Client: The target is RecA, the bacterial DNA recombination protein: MYGEGISKVGELVDLGVTAGVVEKSGSWYSYNGERIGQGRDKAKEFLKLNGDMANAIEAAIRANAGLIAAKITVAPTADESDD

The starting antibody Fv, numbered sequentially along each chain, is: VH: EVQLVQSGPELKKPGASVKVSCKASGYPFKELLINWVRQAPGQGLEWMGWIDADTAKPTYADDFKGRFVFSLDTSVSTAYLQISSLKAEDTAVYYCERILGPGNWGQGTLVTVSS VL: DIQVTQSPSSLSASVGDRVTITCITSTDIGRGLNWYQQKPGKVPKLLISGGYYLRPGVPSRFSGSGSGTDFTLTISSLQPEDVATYYCLQWYSKPDTFGQGTKVEIK

Here is the predicted structure of the unmutated complex.
Amino acid sequence: MYGEGISKVGELVDLGVTAGVVEKSGSWYSYNGERIGQGRDKAKEFLKLNGDMANAIEAAIRANAGLIAAKITVAPTADESDD
Amino acid sequence: EVQLVQSGPELKKPGASVKVSCKASGYPFKELLINWVRQAPGQGLEWMGWIDADTAKPTYADDFKGRFVFSLDTSVSTAYLQISSLKAEDTAVYYCERILGPGNWGQGTLVTVSS
Amino acid sequence: DIQVTQSPSSLSASVGDRVTITCITSTDIGRGLNWYQQKPGKVPKLLISGGYYLRPGVPSRFSGSGSGTDFTLTISSLQPEDVATYYCLQWYSKPDTFGQGTKVEIK
């Protein structure tokens, strides 16, 4: 089995687009206005080589999921009580 | 850290050729997209095109189709801009730039074409 | 080709003034616009990517905004070190296109 990081990073592009964190304009993929690749495969390779950005994208996806969950169930506390 | 280091200034006569180099370090070379940008003295920035270091496929702006050739030498992680049949109006600073991520710039190469 | 019109071509303002620079594109480019700063004798530096994303290390007095075809770079309180020429670049559709530049000076 390849390392988990490679498989996980490959999913980040697709999950990022679905979550609205990664933008797709024609053939360009971008994050926060930075171009990360022309085409899906190039964007995946970019994130494999740029771990800080991959981590930021994952955190943003989780934040969007956490926000949706909090809105459905109960508003989270303001401190670090969630997790 | 990605660095782009360009070759030094060039003084040429009209009709000659020049080859500007842009050596990349700090990142896998084949993963780079390299822009070329021109700035004539006292003028603005002008996009010339880019080259994909993976495929070696160049893309040129319309005004730069012809005398301007982008190429690579992957063995030394270097992109090149070759300008043939130099004209006085080719006098400019030529920059290479990494397209993706933070947009790292080379320091520029002054090419002067004077008779 | 997408046309990019940047205005004004130059401006002179006092330290502390609010400065605005605009780029207007010939078609809707979404968020595909960058702002660059070029100080005299230096290479260009990316300030804002994607219309409004402030780059790390860029002072918070810089901001970008826009809607469709109209994009604005704002310096909320001009400082002496902000003397530079500012360029926008559209990258939504090739060919990538720079604006003509705006030279900013201190009175």
């Amino acid at each position: 089995m390849y390392g988990e990081g490679i498989s996980k990073v490959g999913e980040l592009v697709d999950l990022g687009v679905t979550a609205g964190v990664v933008e797709k304009s024609g053939s360009w993929y971008s994050y926060n206005g930075e171009r990360i690749g022309q085409g899906r495969d190039k964007a995946k390779e970019f994130l494999k080589l740029n771990g800080d950005m991959a981590n930021a994208i994952e955190a943003a996806i989780r934040a969007n999921a956490g926000l949706i969950a909090a809105k459905i169930t109960v508003a989270p506390t303001a401190d670090e009580s969630d997790d | 850290e990605v660095q782009l280091v360009q070759s030094g200034p060039e003084l040429k006569k009209p009709g000659a050729s020049v080859k500007v180099s842009c050596k990349a370090s700090g990142y896998p070379f084949k993963e780079l997209l390299i822009n070329w940008v021109r700035q004539a003295p006292g003028q603005g920035l002008e996009w010339m095109g880019w080259i994909d270091a993976d495929t070696a496929k160049p893309t040129y702006a319309d005004d730069f189709k012809g005398r301007f050739v982008f190429s690579l030498d992957t063995s030394v992680s270097t992109a090149y801009l070759q300008i043939s049949s130099l004209k006085a109006e080719d006098t400019a600073v030529y920059y290479c730039e990494r397209i993706l991520g933070p947009g790292n710039w080379g320091q520029g190469t002054l090419v002067t074409v004077s008779s | 080709d997408i046309q990019v019109t940047q205005s004004p071509s130059s401006l002179s303002a006092s330290v502390g003034d609010r400065v605005t620079i605009t780029c207007i594109t010939s078609t809707d480019i979404g968020r595909g616009l960058n702002w660059y700063q070029q100080k005299p004798g230096k290479v260009p530096k990316l300030l804002i990517s994607g219309g409004y994303y402030l780059r790390p290390g860029v002072p918070s007095r810089f901001s970008g905004s826009g809607s469709g075809t109209d994009f604005t770079l704002t310096i909320s309180s001009l400082q002496p070190e902000d003397v530079a020429t500012y360029y926008c670049l559209q990258w939504y559709s090739k060919p990538d296109t720079f604006g003509q530049g705006t030279k900013v000076e201190i009175k």

Consultant: Every structure and binding effect I describe is computed, not measured.

Client: What does leucine in place of VH Arg98 do?

Consultant: It brings a large predicted loss. Arg98, in CDR-H3, only grazes the target's Phe46, yet the mutant has no reliable pose. So little contact cannot explain that; perhaps arginine supports the loop's shape.

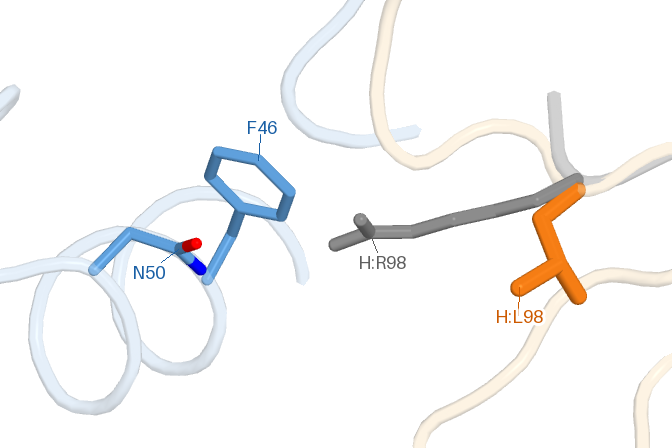
Leucine (orange) in place of VH Arg98 (gray), overlaid on the template's pose near target Phe46 and Asn50 (blue). In every panel, a dashed line is a polar contact in that particular model; the text follows the consensus of the predictions, so the two can differ.

Client: And leucine in place of VL Gly50?

Consultant: The predicted loss is large. This CDR-L2 glycine just brushes target Gly33, and with leucine no convincing complex forms. There may be little room for a side chain.

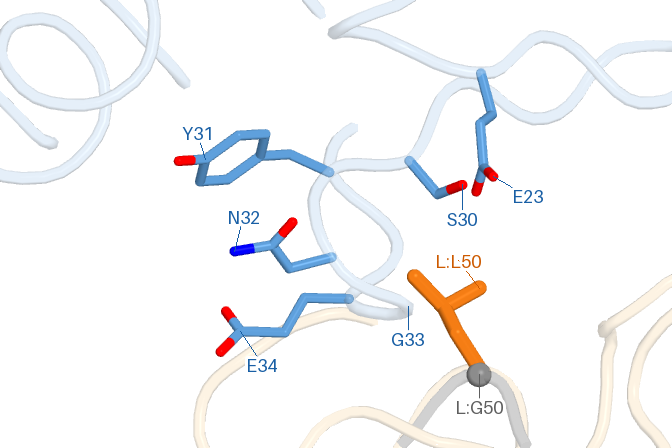
Leucine in place of VL Gly50, overlaid on the template's pose near target Asn32, Gly33 and Glu34.

Client: How about aspartate in place of VL Trp91?

Consultant: The prediction is essentially unchanged. The CDR-L3 tryptophan lies against target Arg35; aspartate keeps that contact and adds a salt bridge and a backbone hydrogen bond. However, VL Asp96 loses its own bridge to Arg35, and VH Trp50 and Ile99 lose some packing, so the effects may cancel. The template stays.

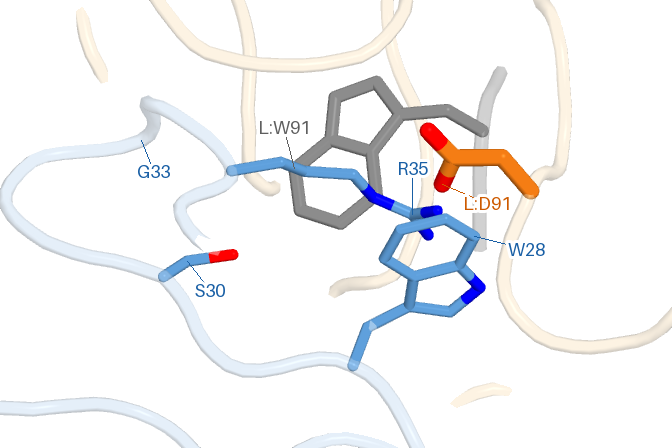
Aspartate in place of VL Trp91, with target Trp28 and Arg35.

Client: What about serine in place of VH Arg98?

Consultant: That gives a large predicted loss and no dependable pose. Neither a small polar residue nor a hydrophobic one stands in for arginine, suggesting that its length or charge matters beyond its faint contact with target Phe46.

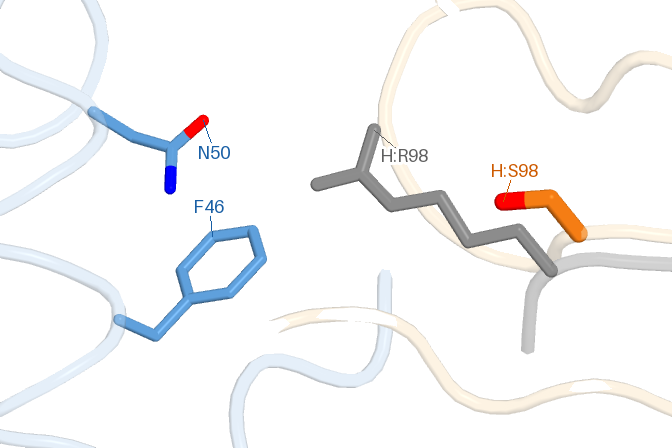
Serine in place of VH Arg98, overlaid on the template's pose near target Phe46 and Asn50.

Client: Tyrosine in place of VL Arg55?

Consultant: A large loss is predicted. The CDR-L2 arginine rests against target Glu34 and forms a salt bridge with it. Neutral tyrosine cannot supply that pairing, which may be why the mutant's placement is uncertain.

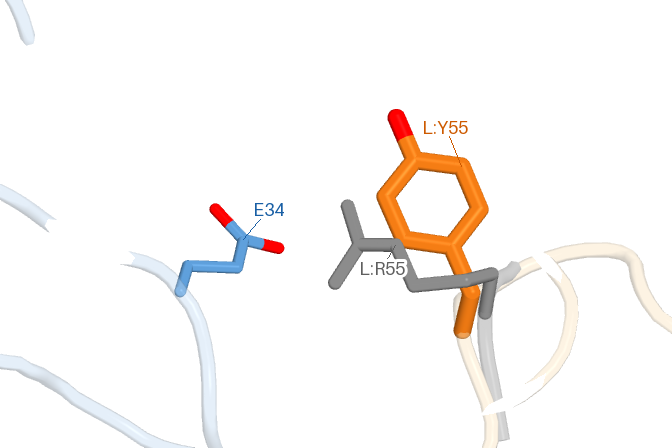
Tyrosine in place of VL Arg55, overlaid on the template's pose near target Glu34.

Client: Glutamate in place of VL Gly30?

Consultant: This yields a large predicted gain and becomes the template. The CDR-L1 glycine has no stable contact, whereas glutamate reaches target Ser25 and hydrogen-bonds to the backbone of Gly26, plausibly anchoring that turn. VL Tyr53 and Arg55 also gain hydrogen bonds, to target Glu23 and the Asn32 backbone respectively, although VL Asp96 loses its bridge to Arg35.

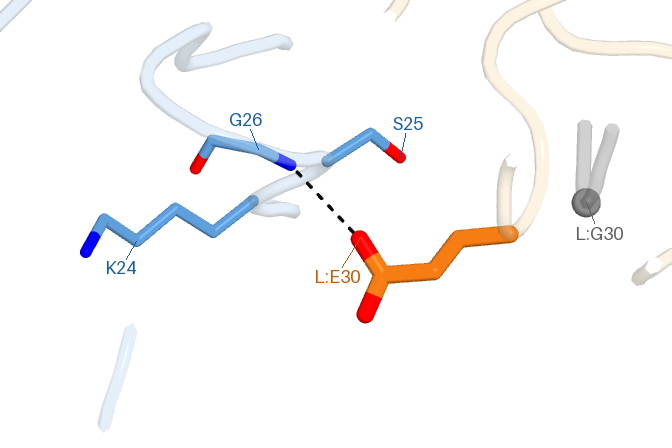
Glutamate in place of VL Gly30, with target Lys24, Ser25 and Gly26.

Client: Glutamate in place of VL Ser93?

Consultant: There is no real predicted change. Neither residue holds a contact with the target from this CDR-L3 position, so serine stays.

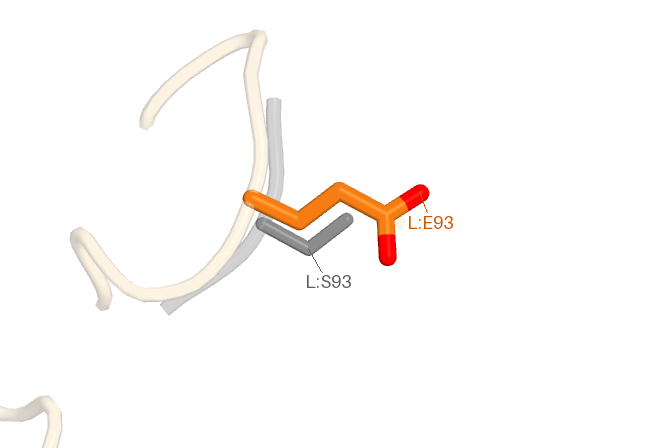
Glutamate in place of VL Ser93, with no target residue close enough to draw.

Client: What happens with leucine in place of VH Gly101?

Consultant: The mutant suffers a large predicted loss. This CDR-H3 glycine makes a backbone-to-backbone hydrogen bond with target Arg35, and leucine leaves the pose unresolved. Glycine's flexibility may help the loop present that bond.

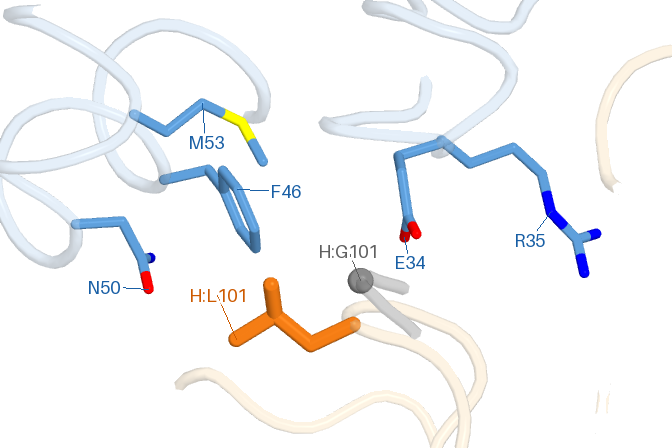
Leucine in place of VH Gly101, with target Glu34, Arg35 and Phe46.

Client: Suppose we combine proline in place of VH Ile99, serine in place of VH Gly101 and tryptophan in place of VL Tyr92?

Consultant: Together they cause a large predicted loss. In the template, Ile99 touches target Trp28, Gly101 bonds to Arg35, and Tyr92 covers Ser25 and Gly26. The mutant has no trustworthy pose, and I cannot single out one substitution.

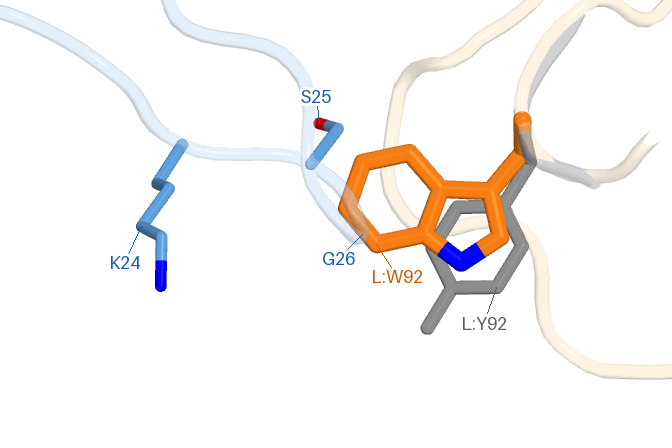
Tryptophan in place of VL Tyr92, overlaid on the template's pose near target Lys24, Ser25 and Gly26.

Client: And phenylalanine in place of VH Glu31, asparagine in place of VH Pro102 and tyrosine in place of VL Ser49?

Consultant: Here too the predicted loss is large, with no settled pose. Glu31 normally leans on target Leu49, Pro102 skims Glu34, and the framework Ser49 sits against Gly33, hydrogen-bonding to its backbone. Tyrosine might crowd that spot, but any of the three could be responsible.

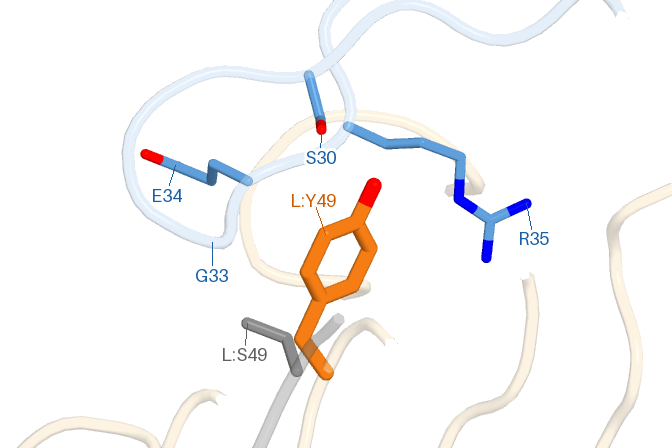
Tyrosine in place of VL Ser49, with target Gly33, Glu34 and Arg35.

Client: How does tyrosine in place of VL Arg55 fare on the current template?

Consultant: It again produces a large predicted loss. Arginine now holds both target Glu34 and the Asn32 backbone, and tyrosine gives no credible complex. The repeat supports a need for positive charge here.

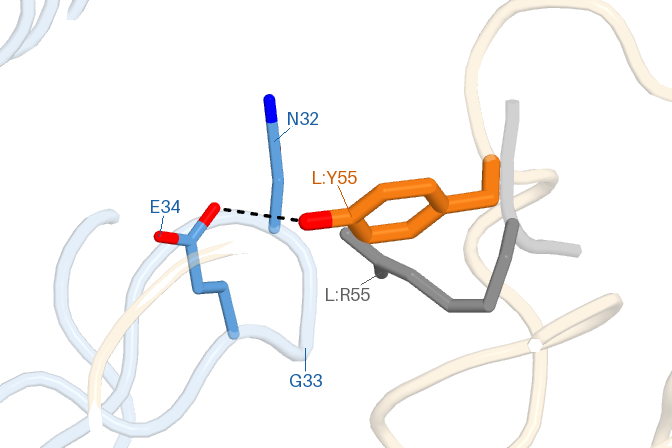
Tyrosine in place of VL Arg55, with target Asn32, Gly33 and Glu34.

Client: Glutamate in place of VL Asp96?

Consultant: We get a predicted gain, and a new template. The CDR-L3 aspartate no longer has a steady partner, while glutamate restores the salt bridge to target Arg35. The charge is the same, so the extra methylene probably supplies the reach.

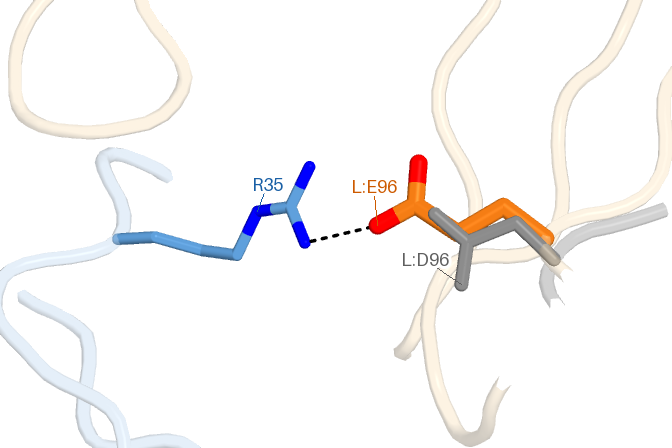
Glutamate in place of VL Asp96, with target Arg35.

Client: Lysine in place of VH Glu31?

Consultant: The result is neutral in prediction, so glutamate remains. Lysine removes a like-charge approach to target Glu45 but forms no salt bridge. Both residues rest on target Leu49, which may matter more to this CDR-H1 position than charge.

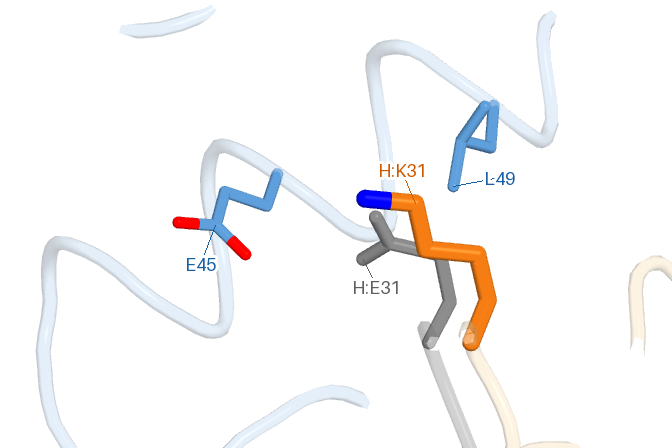
Lysine in place of VH Glu31, with target Glu45 and Leu49.

Client: What of serine in place of VH Gly103, asparagine in place of VL Lys94 and serine in place of VL Pro95?

Consultant: The set earns a predicted gain and is carried forward. None of the old residues contacts the target consistently, nor does either new serine, but Asn94 hydrogen-bonds to target Gln38. Neighboring VL Ser93 now bonds to the backbone of target Ser27 and, through its own backbone, to Trp28 and Gln38. CDR-L3 may be settling into a better fit, though the credit belongs to the three together.

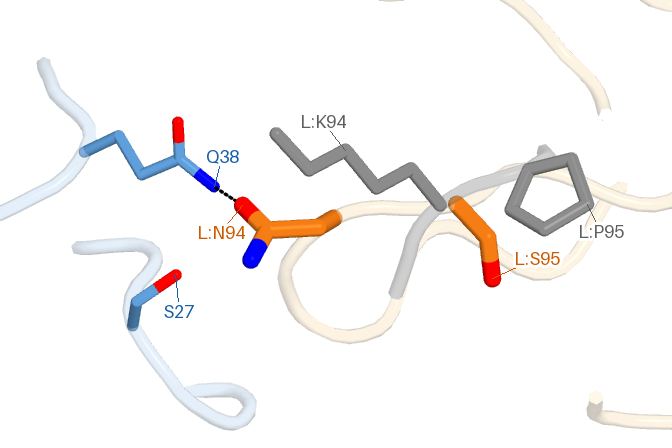
Asparagine in place of VL Lys94 and serine in place of VL Pro95, with target Ser27 and Gln38.

Client: With that loop, what does glutamate in place of VL Ser93 do?

Consultant: Predicted binding stays about level. Glutamate preserves serine's hydrogen bonds, adds another to target Ser27 and touches Gly26. The cost of taking its charge out of water may offset those additions. Serine is kept.

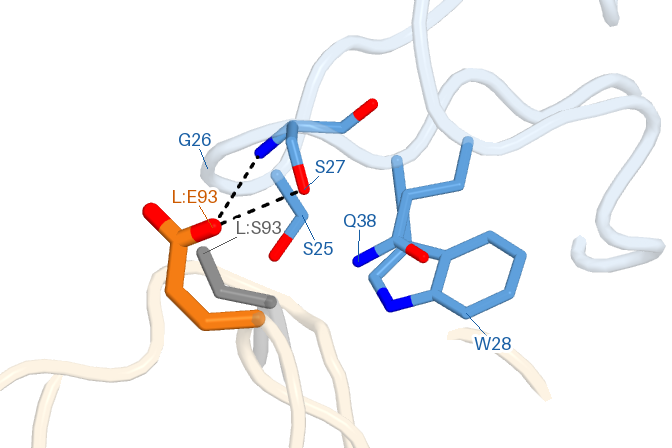
Glutamate in place of VL Ser93, with target Gly26, Ser27, Trp28 and Gln38.

Client: And lysine in place of VH Glu31 on this template?

Consultant: Again the prediction hardly moves. Either side chain lies along target Leu49, presumably using its hydrocarbon stem, and the template is unchanged.

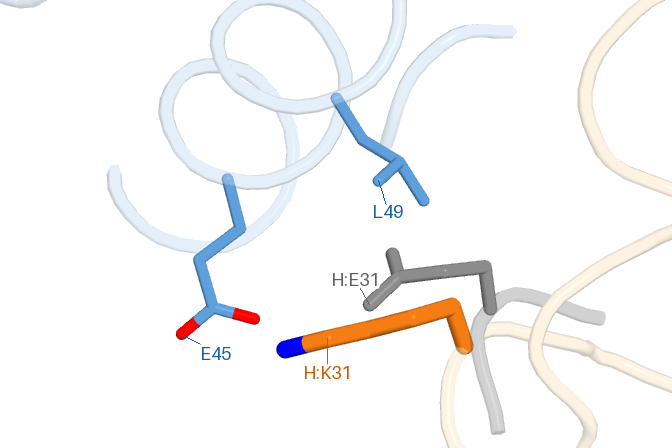
Lysine in place of VH Glu31, with target Glu45 and Leu49.

Client: Aspartate in place of VH Ile99?

Consultant: That is a predicted loss. Isoleucine fits against target Trp28 and Arg35, and aspartate trades this packing for a salt bridge to Arg35. Although VH Leu100 picks up contact with Trp28, the site seems to prefer a nonpolar group, perhaps because VL Glu96 already pairs with the arginine.

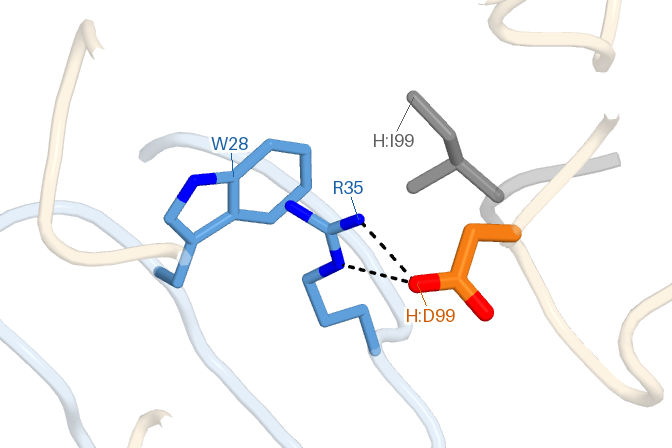
Aspartate in place of VH Ile99, with target Trp28 and Arg35.

Client: How about threonine in place of VH Ile99, phenylalanine in place of VH Gly101 and tyrosine in place of VL Asn94?

Consultant: The combination shows a predicted loss. Thr99 retains contact with target Trp28 and Arg35. Phe101 keeps the backbone bond to Arg35 and reaches Glu34, Phe46 and Met53, so a large residue can fit there. Tyr94 exchanges the hydrogen bond to Gln38 for packing against Ser27 and Gln38, while VH Pro102 loses touch with Glu34. The added packing brings no net benefit, but the individual effects cannot be separated.

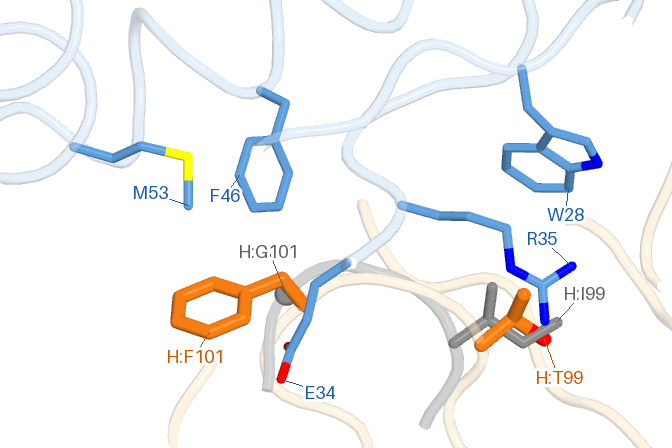
Phenylalanine in place of VH Gly101 and threonine in place of VH Ile99, with target Trp28, Glu34, Arg35, Phe46 and Met53.

Client: Which design is best overall?

Consultant: The template carrying VH Ser103 and VL Glu30, Asn94, Ser95 and Glu96. It has a confidently modelled interface and a large predicted gain over the start: VH: EVQLVQSGPELKKPGASVKVSCKASGYPFKELLINWVRQAPGQGLEWMGWIDADTAKPTYADDFKGRFVFSLDTSVSTAYLQISSLKAEDTAVYYCERILGPSNWGQGTLVTVSS VL: DIQVTQSPSSLSASVGDRVTITCITSTDIERGLNWYQQKPGKVPKLLISGGYYLRPGVPSRFSGSGSGTDFTLTISSLQPEDVATYYCLQWYSNSETFGQGTKVEIK

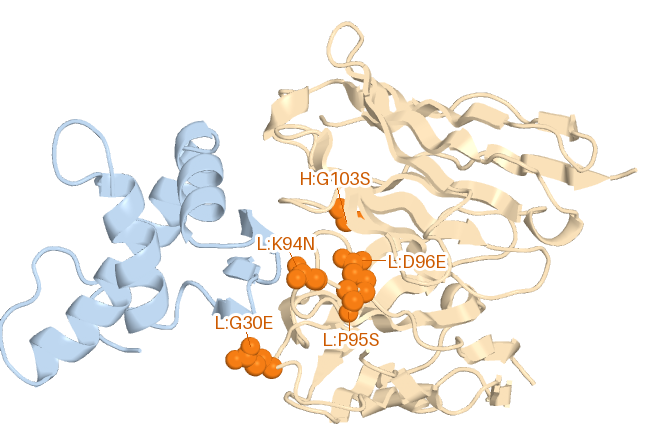
The final complex, with the target pale blue, the binder pale orange and side chains that differ from the start as orange spheres.

Client: So what does this target want from a binder?

Consultant: The predictions favor charged partners with enough reach: VL Glu96 for target Arg35 and VL Arg55 for Glu34. VL Arg31 also pairs with Glu23, and VH Asp52 and Asp54 with Lys42. They favor hydrogen bonding to the target's Ser25 to Trp28 stretch and Gln38, through VL Glu30 and a CDR-L3 carrying Ser93 and Asn94.

Nonpolar packing completes the modelled interface, with VH Leu33, Trp50 and Ile99 on target Trp28, and VH Leu100 on Arg35, Ile36 and Phe46. VH position 31 and VL positions 91 and 93 tolerate the charge changes tried.

The predictions argue against replacing VH Arg98 or VL Arg55, putting leucine at VL Gly50 or VH Gly101, and trading the packing of VH Ile99 for an acidic side chain.